Scientist: How does an antibody grip a surface where greasy side chains sit right beside charged ones? That is the problem posed by this site on an acyl carrier protein from Acidobacteriota.

The target sequence is: MTPTQETIRQTLAPMALAPLPDDEEVSLFEAGVLDSFGLLEAIARLETAFGVKVPDADLVPRRFETLGKIERYFESRRSVAAG

The starting antibody Fv is: VH: EVQLQQSGAELVKPGASVKLSCTASGFTFTGSIMHWVKQRPEQGLEWIGRIKPKLGETKYDPKFQGKATITADTSSNTAYLQLSSLTSEDTAVYYCARGRGMEYWGQGTTLTVSS VL: DIVLTQSQKFMSTSVGDRVSVTCKASQNIIILVAWYQQKPGQSPKALIYSASRRFSGVPDRFTGSGSGTDFTLTISNVQSEDLAEYFCQQSNSDVRTFGGGTKLEIK

Colleague: It has to cover nonpolar patches without stranding charges away from water or a partner. All the structures and outcomes here are computed predictions, not laboratory measurements. H: and L: mark the antibody's heavy and light chains, and target residues have no prefix. Numbering runs sequentially along each chain. Each trial modifies the best design so far, the incumbent, and is compared with it.

Scientist: What does L:L32R, in CDR-L1, do?

Colleague: It is predicted to be harmful. The leucine lies against E41 and R45 on a target helix, whereas the arginine variant has no reliable pose. Arginine could in principle pair with E41, but it may also be repelled by R45. The leucine stays.

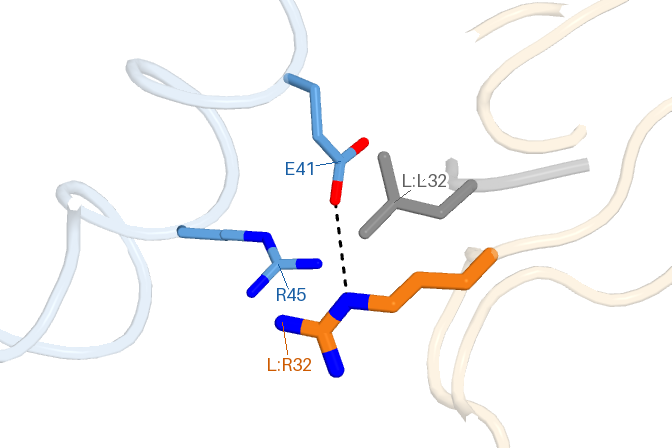
L:L32R is shown near E41 and R45, with the old side chain in gray, the new one in orange and target residues in blue. These views use one predicted model apiece and draw its polar contacts as dashes; the text goes by what most predictions agree on, which may be fewer bonds.

Scientist: And the opposite charge, L:L32E?

Colleague: Predicted affinity decreases, so the starting design remains the incumbent. No dependable arrangement replaces the leucine's packing against E41 and R45. Glutamate may face the mirror image of arginine's problem, with attraction to R45 offset by repulsion from E41.

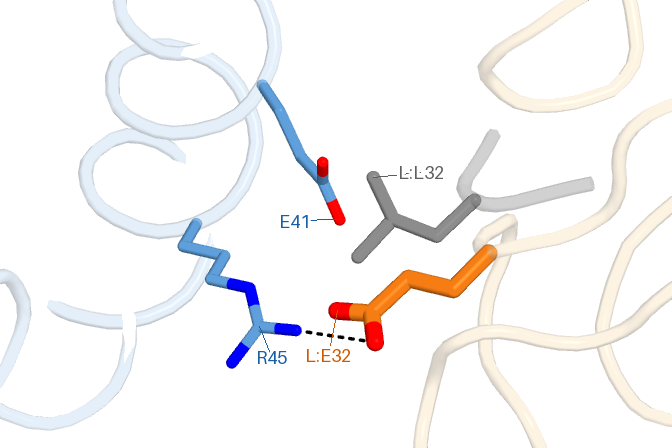
L:L32E is shown with target residues E41 and R45.

Scientist: What about L:L32P?

Colleague: That is predicted to diminish binding and is dropped. The variant's placement is uncertain, but proline probably cannot reach across E41 and R45 as leucine does. Its ring also restricts the backbone, which could reshape the loop.

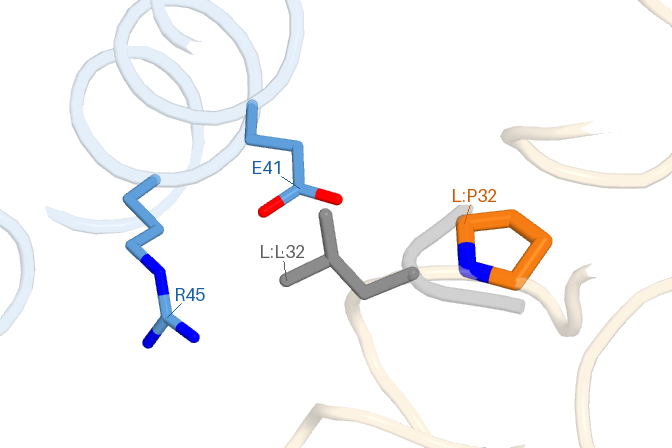
L:L32P appears beside target residues E41 and R45.

Scientist: How does H:K52Q, in CDR-H2, fare?

Colleague: It is predicted to be deleterious. The lysine donates hydrogen bonds to the backbone of P14 and A16, where a helix gives way to a loop. Glutamine can donate too, yet this variant has no trustworthy pose. Lysine's reach and positive charge may suit those carbonyl oxygens better, and it is retained.

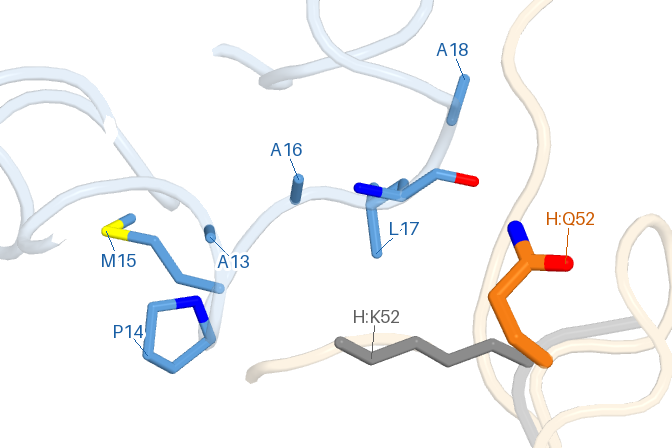
H:K52Q is laid onto the earlier design's pose, beside the target stretch from A13 to A18.

Scientist: What happens with H:G31K in CDR-H1 together with H:G101I in CDR-H3?

Colleague: The pair is predicted to boost binding and forms the new incumbent. H:G31 only grazes L17, and H:G101 has no lasting contact. Now H:K31 hydrogen-bonds to the backbone of E30 and rests against G32, while H:I101 packs against F37. Nearby, H:R100 adds packing with E41. Both new side chains reach surface that the glycines leave unused, a plausible source of the gain, but their contributions cannot be separated.

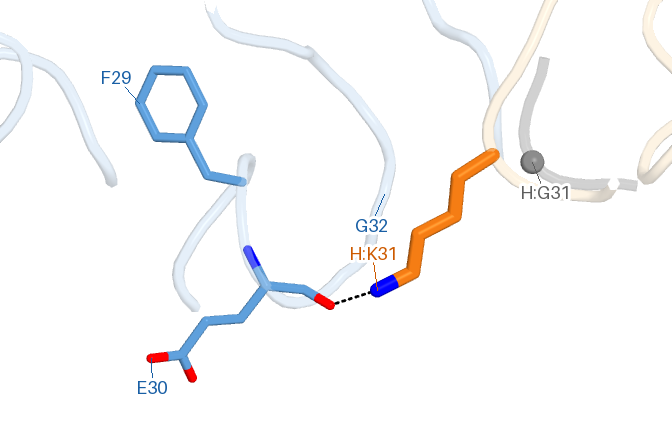
H:G31K is shown with target residues F29, E30 and G32.

Scientist: What does H:R100L do in CDR-H3?

Colleague: It is predicted to be neutral. In the incumbent, the arginine hydrogen-bonds to the M15 backbone, lies against M15, G38 and E41, and forms a salt bridge with D35. Leucine instead nestles against M15 and L17. Elsewhere, L:S91 gains a hydrogen bond to E41, and L:N92 loses its backbone hydrogen bond to R45. The gains and losses seem to cancel, and the arginine stays.

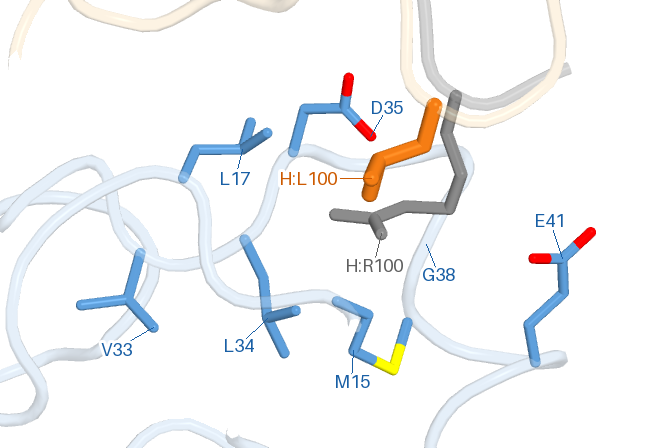
H:R100L is shown among target residues including M15, L17, D35, G38 and E41.

Scientist: Back in CDR-H1, what about H:K31W?

Colleague: Predicted affinity decreases, so H:K31 is kept. Lysine's contacts with the E30 backbone and G32 give way to an unresolved binding mode. A slender, flexible hydrogen-bond donor may fit this target loop better than a broad, rigid ring.

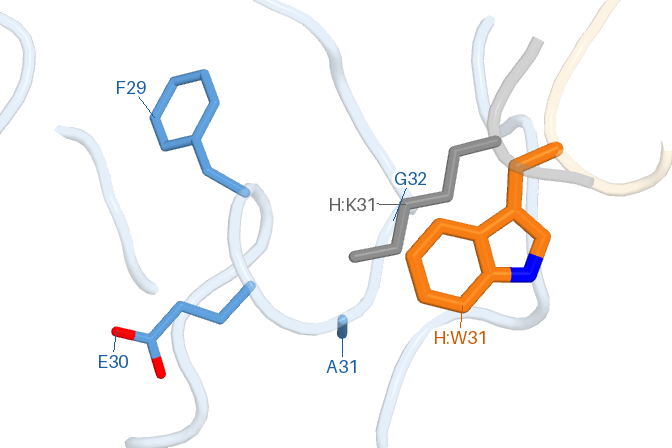
H:K31W appears beside target residues F29, E30, A31 and G32.

Scientist: And L:L32V, in CDR-L1?

Colleague: It is predicted to be harmful and is set aside. Valine is nonpolar like leucine, but the variant cannot be placed with confidence. Being shorter and branched closer to the backbone, it may fall short of E41 and R45. Hydrophobicity alone appears insufficient here.

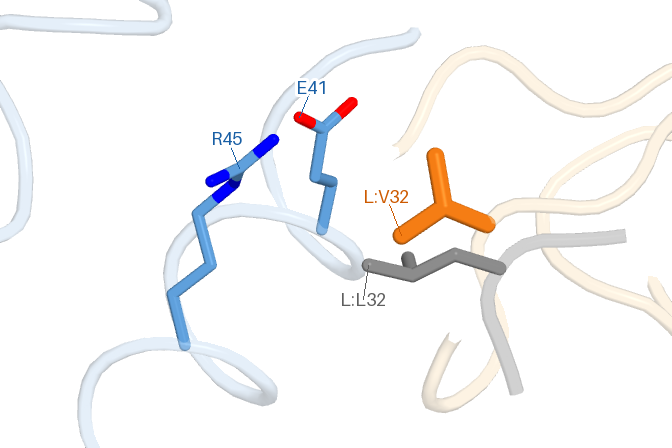
L:L32V is drawn with target residues E41 and R45.

Scientist: In the same loop, how does L:I30H fare?

Colleague: It is predicted to be strongly deleterious, and the isoleucine stays. L:I30 merely brushes A44 and T48, and the histidine variant has no settled pose. Such faint contacts do not explain so large a loss. Perhaps the isoleucine helps shape the loop, but that is conjecture.

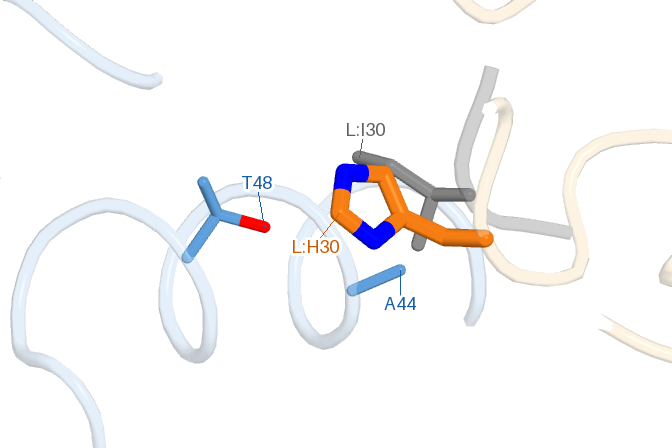
L:I30H is shown near target residues A44 and T48.

Scientist: What does L:L32M do?

Colleague: It is predicted to be harmless but brings no gain, so the incumbent keeps leucine. Methionine lies against E41 and R45 just as leucine does, although H:R100 loses its packing with E41. This suggests that the position needs an uncharged side chain long enough to cover the hydrocarbon stems of those charged residues.

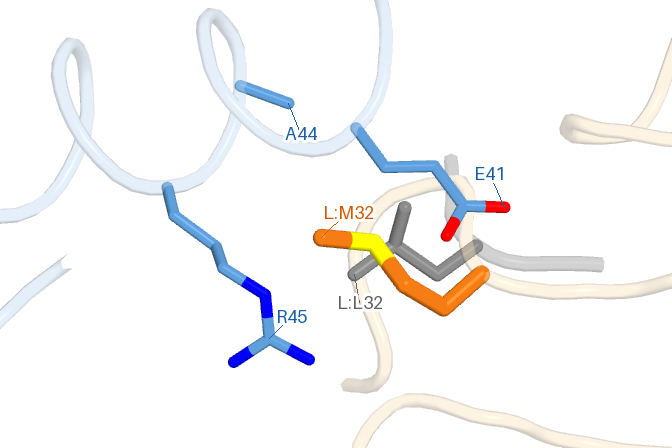
L:L32M appears with target residues E41, A44 and R45.

Scientist: What about H:L55V in CDR-H2 combined with H:E103Y in CDR-H3?

Colleague: Predicted affinity decreases sharply, and neither is carried forward. H:L55 covers L17, A18 and P19 in a target loop, while H:E103 touches F37 and sits near the like-charged D35. Removing that repulsion sounds attractive, yet the variant has no credible pose. Valine may be too short, tyrosine may crowd F37, or both; this trial cannot assign the blame.

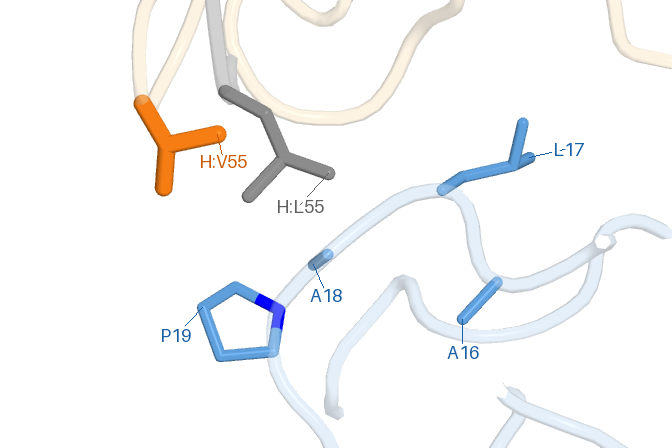
H:L55V is shown with target residues A16, L17, A18 and P19.

Scientist: And H:L55D together with L:R53E, in CDR-L2?

Colleague: The combination is predicted to diminish binding, leaving the incumbent unchanged. Beforehand, H:L55 covers the stretch from L17 to P19 and L:R53 leans on L40; afterward, the contacts are uncertain. Both substitutions put a carboxylate where the partner is nonpolar, which could cost hydration with little in return. Either or both may be responsible.

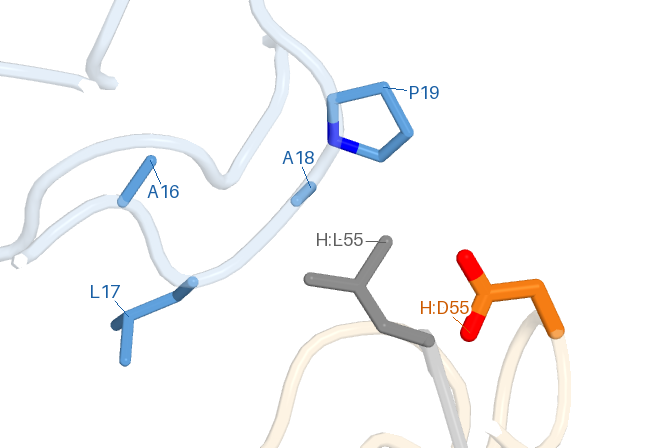
H:L55D is drawn beside the target stretch from A16 to P19.

Scientist: How does L:N92Y, in CDR-L3, fare?

Colleague: It is predicted to be beneficial and joins the incumbent. Like asparagine, the tyrosine hydrogen-bonds to R45 through its own backbone, so that bond does not require a particular side chain. Meanwhile, H:R100 loses its salt bridge with D35 and its packing against G38. These contacts do not account for the improvement.

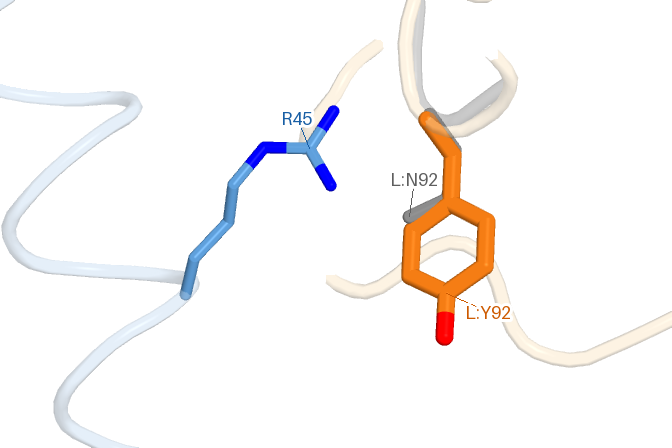
L:N92Y is shown with target residue R45.

Scientist: What happens with L:L32K, in CDR-L1?

Colleague: It is predicted to be very harmful, so leucine remains. The packing against E41 and R45 has no well-defined counterpart in the variant. Lysine has ample length, so the likelier trouble is its charge, which would lie near R45 and be costly to shield from water.

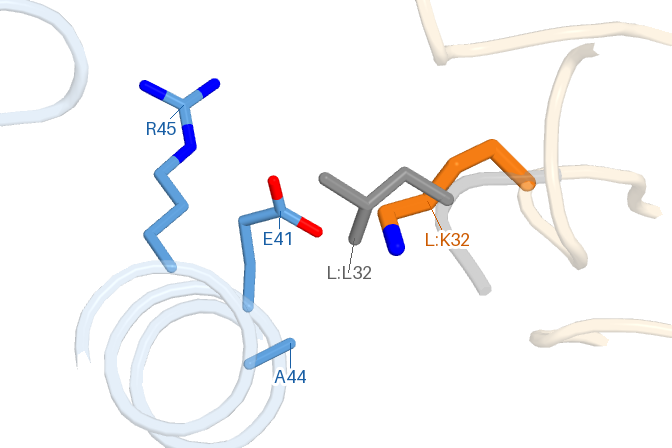
L:L32K appears beside target residues E41, A44 and R45.

Scientist: And next door, L:I31Y?

Colleague: Predicted affinity increases greatly, making this the incumbent. The isoleucine rests on A44; tyrosine preserves that contact and adds a hydrogen bond to E47. Its ring and hydroxyl plausibly suit a small nonpolar patch with a carboxylate just beyond. Other shifts may contribute: H:K52 gains packing with L17, and H:R100 with F37 and G38, while L:S50 and L:R53 no longer rest on L40.

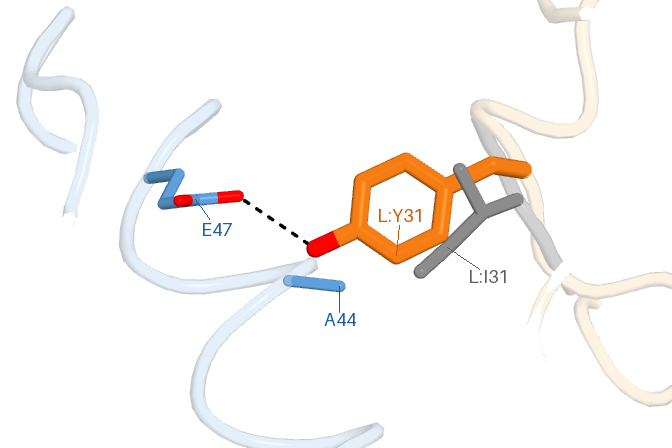
L:I31Y is shown with target residues A44 and E47.

Scientist: Which design is best overall?

Colleague: The one carrying H:G31K, H:G101I, L:N92Y and L:I31Y. It is predicted to bind far better than the starting design, and its interface is modelled with confidence.

Its sequence is: VH: EVQLQQSGAELVKPGASVKLSCTASGFTFTKSIMHWVKQRPEQGLEWIGRIKPKLGETKYDPKFQGKATITADTSSNTAYLQLSSLTSEDTAVYYCARGRIMEYWGQGTTLTVSS VL: DIVLTQSQKFMSTSVGDRVSVTCKASQNIIYLVAWYQQKPGQSPKALIYSASRRFSGVPDRFTGSGSGTDFTLTISNVQSEDLAEYFCQQSYSDVRTFGGGTKLEIK

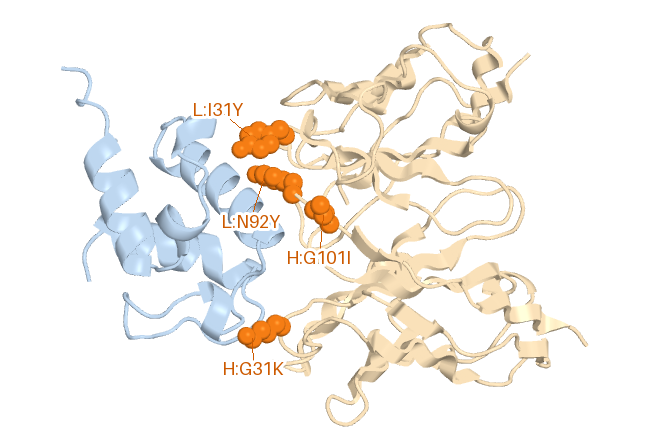
The whole final complex is shown with the target in pale blue, the binder in pale orange and the side chains that differ from the start as orange spheres.

Scientist: So what does this target want from a binder?

Colleague: The predictions favor nonpolar cover with well-placed hydrogen-bond donors around it. H:I33 and H:L55 cover the loop around L17, while H:I101, L:Y49 and L:F55 gather around F37. Lysines at H:31 and H:52 reach the target's backbone and are preferred to tryptophan and glutamine, respectively. H:R100 pairs with E41 and L:R53 with D56 in the final model, though leucine does about as well at H:100 in an earlier incumbent.

Along the helix bearing E41, A44, R45 and E47, the predictions favor tyrosine at L:31 for combined packing and hydrogen bonding, and leucine or methionine at L:32. They also favor tyrosine at L:92 and isoleucine over histidine at L:30, for reasons the contacts leave open. They argue against charge, proline or the shorter valine at L:32. Replacing H:L55 with something smaller or acidic also looks risky, although that evidence comes only from paired substitutions.